The most distinctive feature of this site is an arginine: a long, positively charged side chain in a loop, with a tyrosine, a leucine and other greasy neighbors close by. It belongs to a protease inhibitor I42 family protein from a Bacteroidales bacterium, and the sequence shown may be only one domain of it. The binder is a small helical protein of 91 residues.

Target: MKKILFLGALFLMMVGCKSQKEMVSLDKQTNEVTLKKGQTVEIAFTTNASLGYWWTLANKDEITVVDSVDNRYERTAPEGMVGAASNRYWKFQAVKKGTETLHFVYARDKVEETTIKTRDVVVTVK
Starting binder: QKLKVTSKDVLKEFDKNEELRKQADKMLKEAAGTEEGLETAMSFFIILAGLLVAYKKGLISEEQAKMYTEKLFSANAEQIKEMMEEFFGPQ

Here is the predicted structure of the unmutated complex.
């Protein structure tokens, strides 16, 4: 009985520690992150799509150290309200050791002429 | 005065006006050095498109459209925020 309770407590401590470090959150001003393989990062953007501008990952076909695993939109105002900005959260999972840059563009389409802002996030996977 | 226009109407008006789109692409890019600058410039073009929609729908008169446009072109960042709230509701 003592050994079973001791092993149960040890297992719960190991599980708790692991889950505490599974996701990293990047705010809108932070552009560097270091992850262990298997960890995720959630990257926050302010998006105002009222005039049709959106964030996209311009080099998605070239990145290999992370995978995009979720992309969610958080409305901050009633649906249909003119002019409301939204929060957008892009989640990536570290899958391969290395360092790569995620090149995000804020544009009406994917061409340079309509790009109004860019954001580069350097991800290091150890 | 709340302009009774929808976000869909504003986007449509902006999309069909090539000259307005070209000016917005340029000015938003120039303002994007700060979050506040980008927000203010975005709001400026949203208000302008909203006024065009409201005028075309007969929700405001020609005189109101001229007055609001002059106010917009002379507005600072705080005044643009006030116009956004006045025209479209709390942000």
């Amino acid at each position: 009985m003592k050994k079973i309770l001791f092993l149960g407590a040890l297992f719960l401590m190991m599980v708790g520690c692991k889950s505490q470090k599974e996701m990293v959150s990047l705010d809108k001003q932070t552009n560097e992150v270091t992850l262990k393989k298997g960890q995720t990062v959630e990257i926050a953007f302010t998006t105002n799509a009222s005039l049709g501008y959106w964030w996209t990952l311009a080099n998605k076909d070239e990145i290999t150290v992370v995978d995009s695993v979720d992309n969610r939109y958080e409305r901050t105002a009633p649906e249909g309200m003119v002019g409301a900005a939204s929060n957008r959260y892009w989640k990536f999972q570290a899958v391969k050791k290395g360092t790569e840059t995620l090149h995000f563009v804020y544009a009406r389409d994917k061409v340079e002429e309509t790009t109004i802002k860019t954001r580069d996030v350097v991800v290091t996977v150890k | 005065q709340k302009l009774k226009v929808t976000s869909k109407d504003v986007l449509k008006e902006f999309d069909k006006n090539e000259e307005l789109r070209k000016q917005a692409d340029k000015m938003l890019k120039e303002a994007a050095g700060t979050e506040e600058g980008l927000e203010t410039a975005m709001s400026f073009f949203i208000i302008l498109a909203g006024l065009l929609v409201a005028y075309k729908k007969g929700l405001i008169s020609e005189e109101q459209a001229k007055m609001y446009t002059e106010k917009l072109f002379s507005a600072n960042a705080e005044q643009i925020k006030e116009m956004m709230e006045e025209f479209f509701g709390p942000q």

The arginine is the target's Arg108. In the starting design, the binder's Asp25 forms a salt bridge with it, the binder's Phe14 lies against it along with the target's Leu51 and Tyr53, and the binder's Arg21 sits near it despite having the same charge. Elsewhere, the binder's third helix covers the target's Leu51 and Tyr106, and its fifth helix meets the target's Val82 and Gly83. The structures are modelled, and every effect on binding given here is a computed interface score, not a laboratory result. Each design below changes the baseline, meaning the best design so far, and replaces it only if it is predicted to bind better.

Start in the binder's third helix. The baseline's Ile46 packs against the target's Ser50, Leu51 and Gly83, and the change puts a lysine there. Is binding lost with I46K?

Yes, predicted binding declines, and by a large margin, so the baseline stays. The model settles on no trustworthy placement for the complex, so there are no new contacts to read. A likely reason is that a charged lysine is a poor replacement for a greasy side chain beside Leu51.

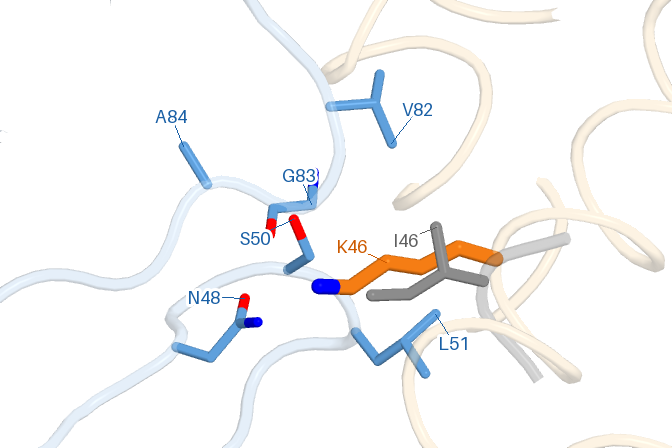
I46K in close-up, with the old side chain in gray, the new one in orange and target residues, including Ser50, Leu51 and Gly83, in blue. The close-ups each come from a single predicted structure, whose polar contacts are dashed; some don't hold up in repeat predictions, and the text doesn't count them.

In the second helix, the baseline's Leu28 rests on the target's Tyr53 and Ile116. The next design swaps it for phenylalanine. Can you explain how L28F changes binding to the target?

It is predicted to erode binding, plainly though not drastically, and the baseline is kept. Phe28 still touches Tyr53 and Ile116 and adds Leu51. Around it, the binder's Asp15 gains a salt bridge with Arg108, but Phe14 loses Tyr53 and Asp25 loses its backbone hydrogen bond to Tyr53. Perhaps the bulkier ring disturbs its neighbors more than its extra contact repays.

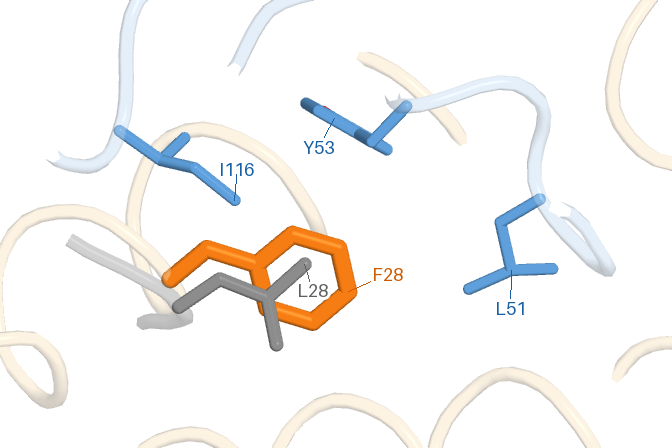
L28F in close-up, with the target's Leu51, Tyr53 and Ile116.

The binder's last residue, Gln91, lies in a loose tail and only grazes the target around Met81, Val82, Gly83 and Ala84. Here it becomes methionine. Could you give a verdict on Q91M: a help, a hindrance, or neither for binding the target?

A help, by prediction, and a plain one, so Q91M is carried forward into the baseline. The contacts do not explain it. Met91 keeps no lasting touch on the target, and the binder's Ser7 even loses its hydrogen bond to the backbone of the target's Gly80 and its packing on Val82.

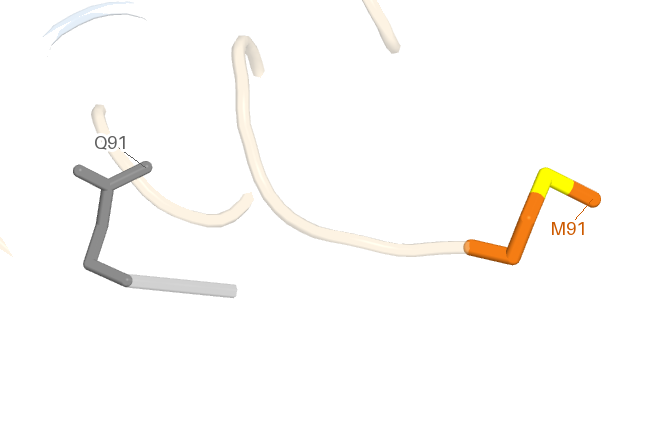
Q91M in close-up, with the old binder laid onto the new pose and no target residue close enough to be drawn.

Back to the second helix, now with Q91M in place. The baseline's Leu28 still lies on the target's Tyr53 and Ile116, and the change is to isoleucine, a side chain of the same size but a different shape. Does the L28I variant still hold onto the target as well as before?

No, it is predicted to hold on much less well, and the baseline is unchanged. Ile28 touches the same two target residues, yet nearby the binder's Phe14 loses Tyr53 and Met42 loses Leu51. The shape of the side chain, rather than its greasiness, may be what matters here.

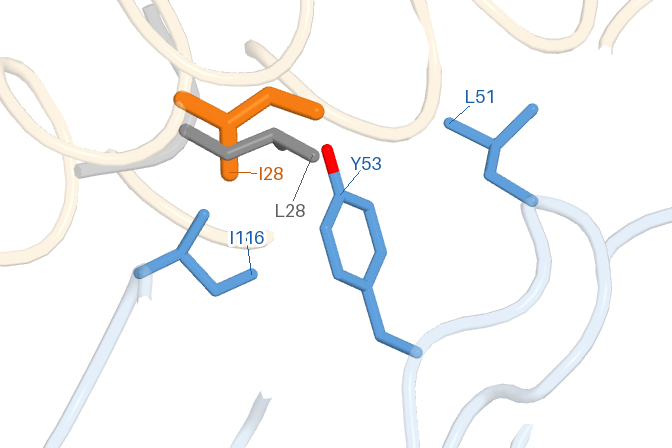
L28I in close-up, with the target's Leu51, Tyr53 and Ile116.

Farther along the same helix, the baseline's small Ala32 packs against the target's Lys117. The change brings in glutamate, whose negative charge might be expected to suit a lysine. What is the expected binding outcome of A32E relative to the baseline?

Likely impaired, and severely, so the baseline stands. Glu32 finds no steady partner on the target, and the hoped-for salt bridge with Lys117 does not appear. Opposite charges help only if they meet, and here the larger, charged side chain seems to give up the alanine's contact for nothing.

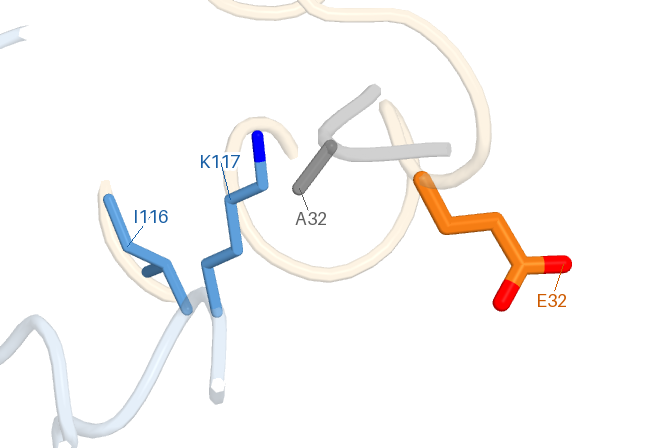
A32E in close-up, with the target's Ile116 and Lys117.

Ser7, in the binder's first helix, is small and polar, and in the baseline it only brushes the target's Val82 and Gly83. The next design makes it isoleucine. Is binding lost with S7I?

Yes, predicted binding declines sharply, and the change is dropped. This is surprising, because Ile7 packs on the target's Ser50, Val82 and Gly83, and the binder's Glu85 and Phe88 gain contacts too. Against that, the binder's Glu35 loses its salt bridge with Lys117, which may be part of the cost. More contact at one spot does not guarantee a better interface.

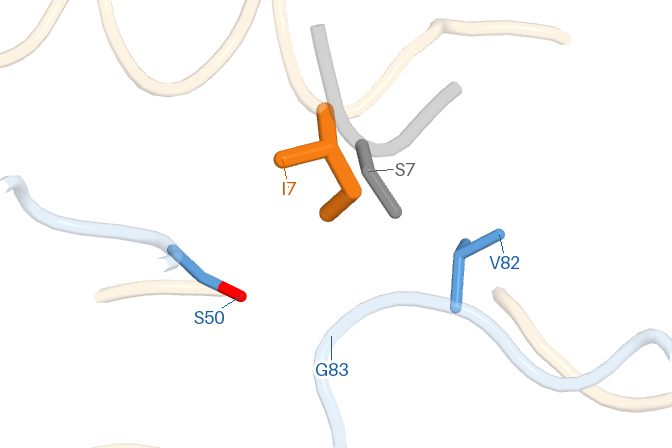
S7I in close-up, with the target's Ser50, Val82 and Gly83.

The baseline's Arg21, in the second helix, packs against the target's Arg108 even though both are positively charged. The change replaces it with tryptophan, which removes the clash of charge and offers a broad aromatic face. How, does R21W change binding to the target?

It is predicted to erode binding badly, so Arg21 remains in the baseline. Trp21 does pack on Arg108. The binder's Asp15 gains a salt bridge with that arginine while Asp25 loses its own, and Phe14 lets go of Tyr53. The contacts give no clear reason for so large a drop, but removing the like charge is evidently not enough to help.

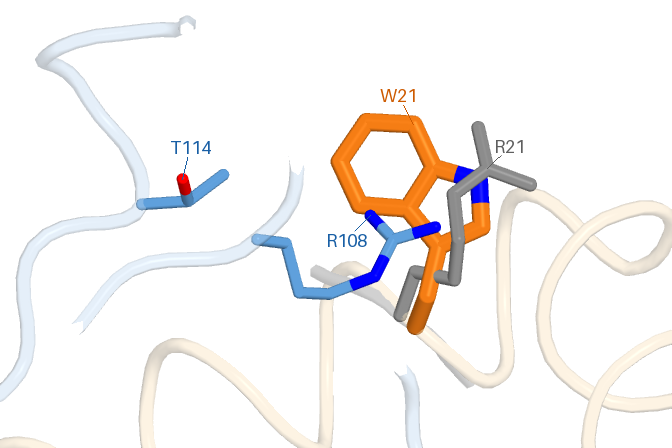
R21W in close-up, with the target's Arg108 and Thr114.

Asp25 looks like a key residue of the baseline's second helix: it forms a salt bridge with the target's Arg108, hydrogen bonds with Tyr53 through both side chain and backbone, and packs on Thr114. The change gives all that over to a leucine. What is your verdict on D25L: a help, a hindrance, or neither?

A help, by prediction, and a plain one. D25L joins Q91M in the baseline. Leu25 keeps only the packing on Thr114, but the binder's Asp15 now forms a salt bridge with Arg108, and Met42 adds the target's Tyr106. A fair inference is that the arginine still has an acidic partner, which leaves position 25 free to be greasy.

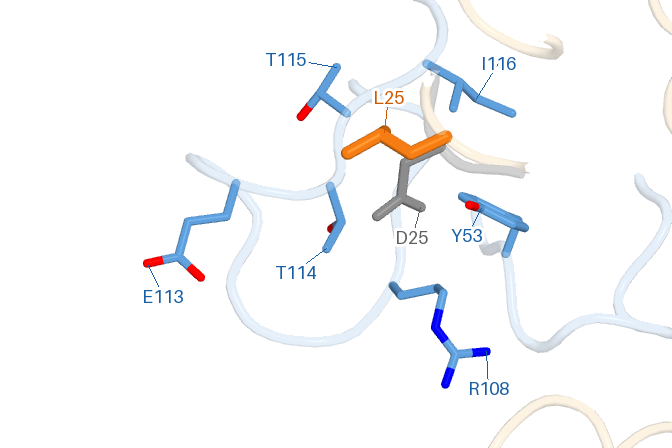
D25L in close-up, with target residues including Tyr53, Arg108 and Thr114.

In the fifth helix, the baseline's Phe88 packs on the target's Val82. The change is to glutamine, which is polar and can form hydrogen bonds. Does the F88Q variant still hold onto the target as well as before?

No, it is predicted to hold on far less well, and Phe88 stays. Gln88 touches Met81 and Val82 and makes a hydrogen bond to the backbone of Val82. Meanwhile the binder's Met84 loses Met81, Pro90 loses Pro78, and Ala32 loses Lys117. One hydrogen bond probably does not make up for a large aromatic side chain on a greasy patch.

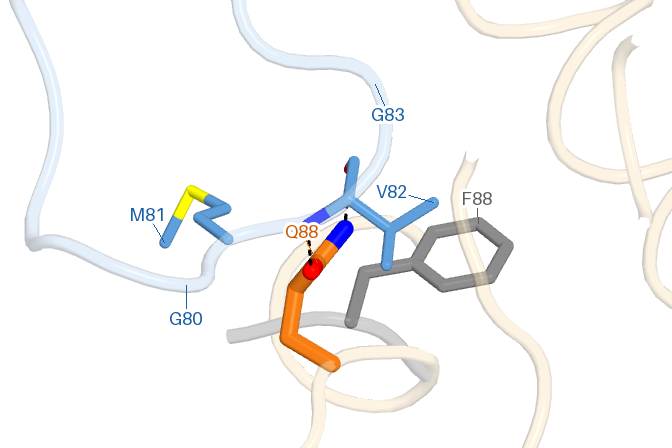
F88Q in close-up, with the target's Gly80, Met81, Val82 and Gly83.

Position 46 comes up again, this time with a negative charge. The baseline's Ile46 still packs on the target's Ser50, Leu51 and Gly83, and aspartate replaces it. What is the expected binding outcome of I46D relative to the baseline?

Likely impaired, plainly, so the isoleucine is kept. Asp46 hydrogen bonds with the target's Asn48 and packs on Leu51 and Val82, and the binder's Ser7 gains contacts with Gly80. But Phe14 loses Tyr53, Ala32 loses Lys117, and Glu35 loses its hydrogen bond to Thr46. As with lysine, a charge appears to suit this greasy spot poorly.

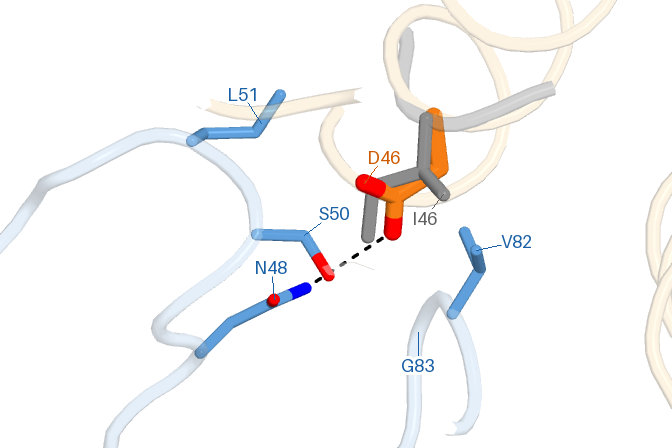
I46D in close-up, with target residues including Asn48, Leu51 and Val82.

Glu85, in the fifth helix, is at the edge of the interface, where it just reaches the target's Met81. The change to glutamine keeps the size about the same and removes the charge. Is binding lost with E85Q?

No, it is preserved: the prediction is about level, and the baseline does not change. Gln85 makes the same faint contact with Met81. With so little touching the target here, the charge probably has little to act on.

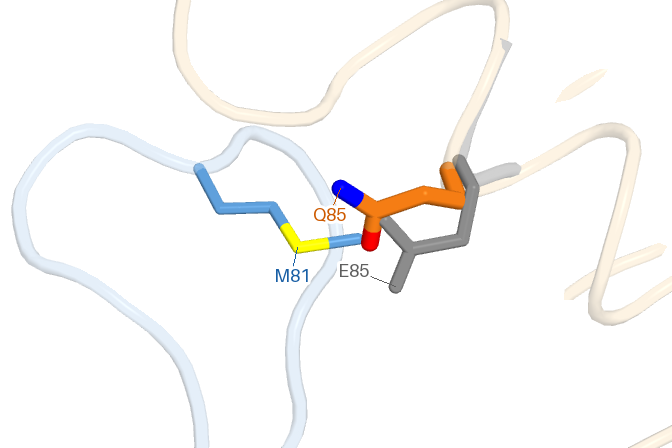
E85Q in close-up, with the target's Met81.

The baseline's Leu25, in the second helix, packs on the target's Thr114. Isoleucine has the same atoms in a different branching pattern. Can you explain briefly how L25I changes binding to the target?

It is predicted to erode binding, plainly, so leucine stays. Ile25 also packs on Thr114, and no other contact is seen to change, so the contacts do not account for the loss. Side-chain shape is the only obvious suspect.

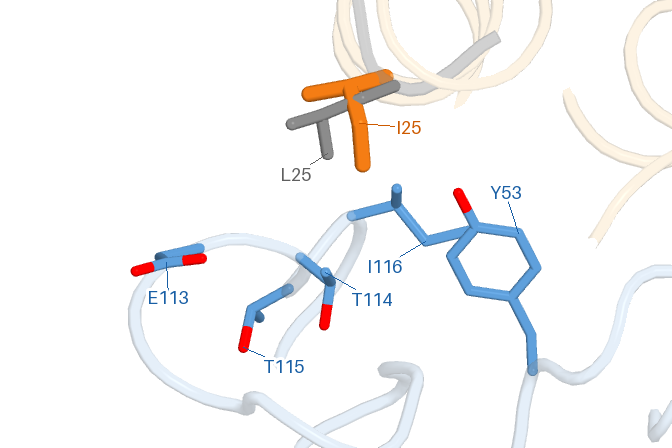
L25I in close-up, with target residues including Tyr53, Thr114 and Ile116.

Next to it, the baseline's Ala24 has no lasting contact with the target. The change puts tryptophan, the largest side chain, in place of one of the smallest. Would you call A24W a help, a hindrance, or neither for binding the target?

A hindrance, by prediction, and a large one, so the baseline keeps its alanine. The model no longer gives a dependable arrangement of the two proteins, so Trp24's contacts cannot be described. Sheer bulk is the likeliest problem.

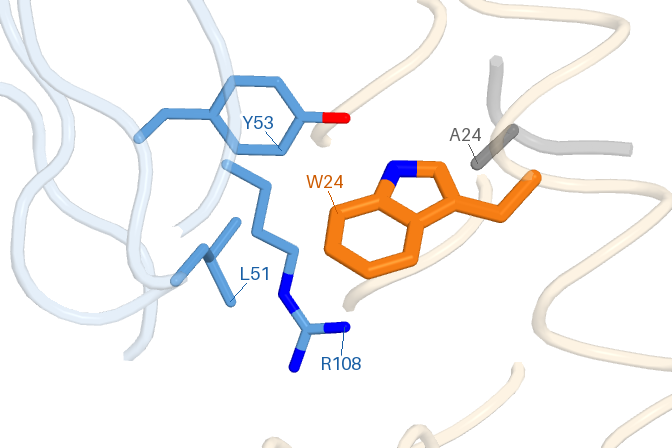
A24W in close-up, with the target's Leu51, Tyr53 and Arg108.

In the third helix, the baseline's Leu38 packs on the target's Tyr106. Glycine would leave that place with no side chain at all. Does the L38G variant still hold onto the target as well as before?

No, it is predicted to hold on far less well, and Leu38 remains. Again the modelled complex is too uncertain to yield contacts. The simplest inference is that Tyr106 loses the greasy partner it had.

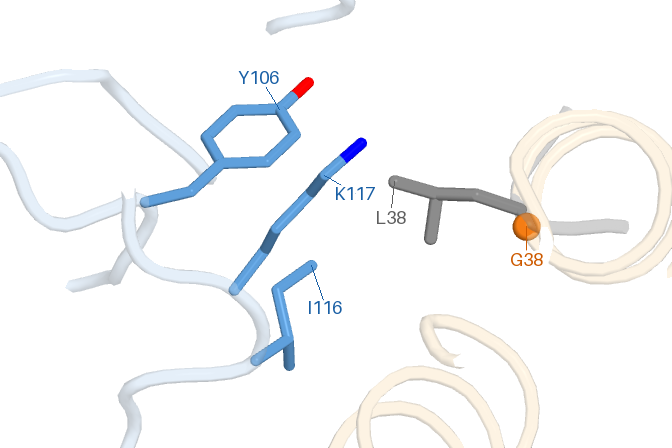
L38G in close-up, with the variant laid onto the earlier design's pose and the target's Tyr106, Ile116 and Lys117 shown.

L28F has been tried before, but the baseline now carries leucine at position 25. Leu28 still packs on the target's Tyr53 and Ile116. What is the expected binding outcome of L28F relative to this baseline?

Likely impaired, plainly, as it was before, and the baseline holds. Phe28 again reaches Leu51 as well as Tyr53 and Ile116, and the binder's Lys29 gains a hydrogen bond to the backbone of Glu113. In exchange, Phe14 loses Tyr53, Met42 loses Leu51, and Ala32 loses Lys117. The larger ring again seems to cost its neighbors their contacts.

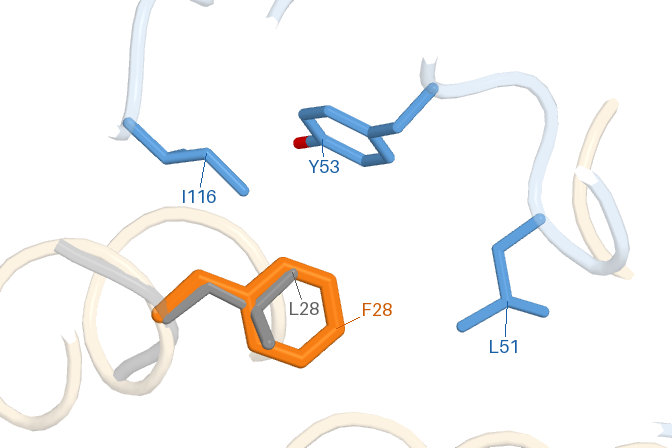
L28F on the later baseline in close-up, with the target's Leu51, Tyr53 and Ile116.

Isoleucine at the same position can also be asked about afresh, with Leu28 on Tyr53 and Ile116 as the point of comparison. Is binding lost with L28I in this baseline?

Yes, predicted binding declines, plainly this time, and the change is not kept. Ile28 holds Ile116 but gives up Tyr53. The binder's Met42 loses Leu51 and Tyr106, and Glu35 loses its hydrogen bond to Thr46. Once more, a side chain of equal size but different shape appears to fit less well.

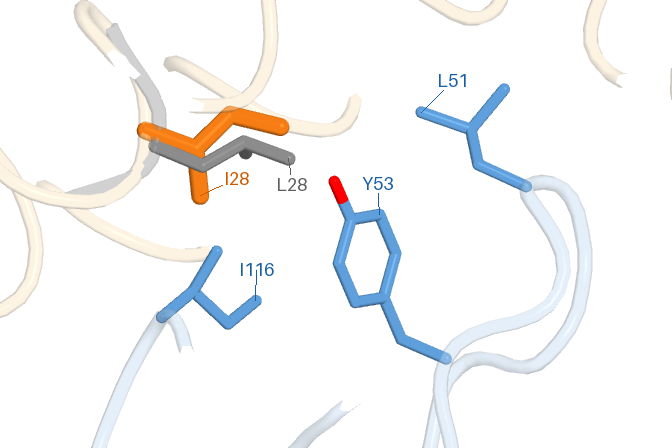
L28I on the later baseline in close-up, with the target's Leu51, Tyr53 and Ile116.

The baseline's Ser7 still only skims the target's Val82 and Gly83. This design gives it tyrosine, which is large and aromatic but has a polar hydroxyl. How does S7Y change binding to the target?

It is predicted to erode binding severely, so serine stays. Tyr7 barely meets Ser50 and Val82, and the binder's Ala32 loses Lys117. The added size seems to bring little contact in return.

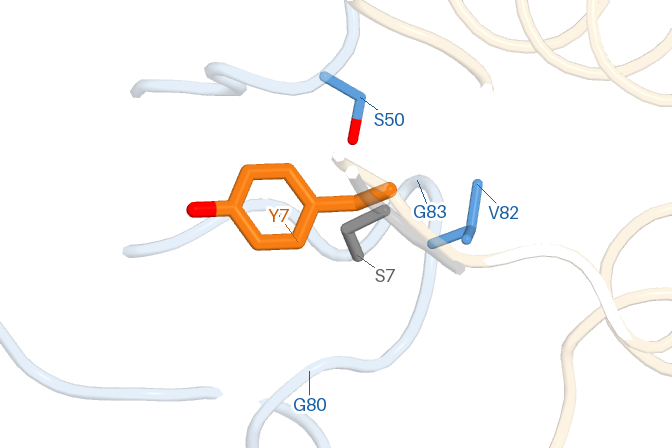
S7Y in close-up, with the target's Ser50, Gly80, Val82 and Gly83.

The best design overall is therefore the starting binder with Q91M and D25L, and it is predicted to bind far better than the start.

Final binder: QKLKVTSKDVLKEFDKNEELRKQALKMLKEAAGTEEGLETAMSFFIILAGLLVAYKKGLISEEQAKMYTEKLFSANAEQIKEMMEEFFGPM

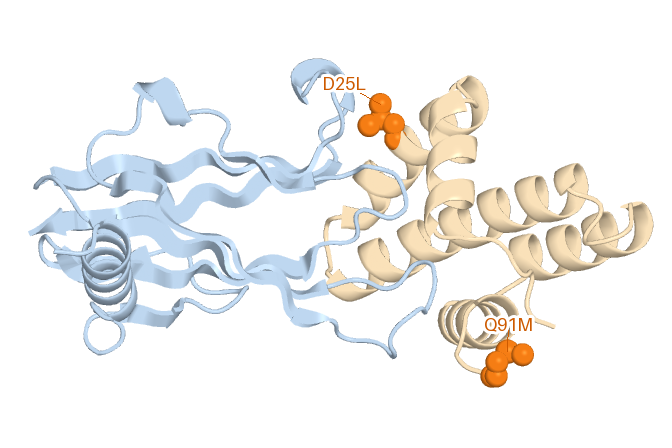
The whole final complex, with the target in pale blue, the binder in pale orange and the side chains that differ from the start as orange spheres.

What, then, does this target want from a binder? The predictions favor a greasy core with well-shaped side chains. Leucine at 28, on Tyr53 and Ile116, does better than phenylalanine or isoleucine in both baselines tried. Isoleucine at 46, near Leu51, does better than either charge, leucine at 38 is favored over glycine against Tyr106, and phenylalanine at 88 is favored over glutamine against Val82. At 25, leucine is preferred to both aspartate and isoleucine, provided, it seems, that Asp15 is there to pair with Arg108. Phe14 and Met42 also cover Leu51 and Tyr53 in the final model, but neither was varied, so their importance is only inferred.

Small residues are favored at 7, 24 and 32, where every larger replacement tried is predicted to do much worse. Arg21 is best left alone on present evidence, though tryptophan is the only alternative tested. Methionine at 91 is favored for reasons the contacts do not show, and position 85 appears tolerant, at least of glutamine. The things to avoid are charge at 46, bulk where the binder is small, and the assumption that a new contact or a plausible charge pair must improve the whole.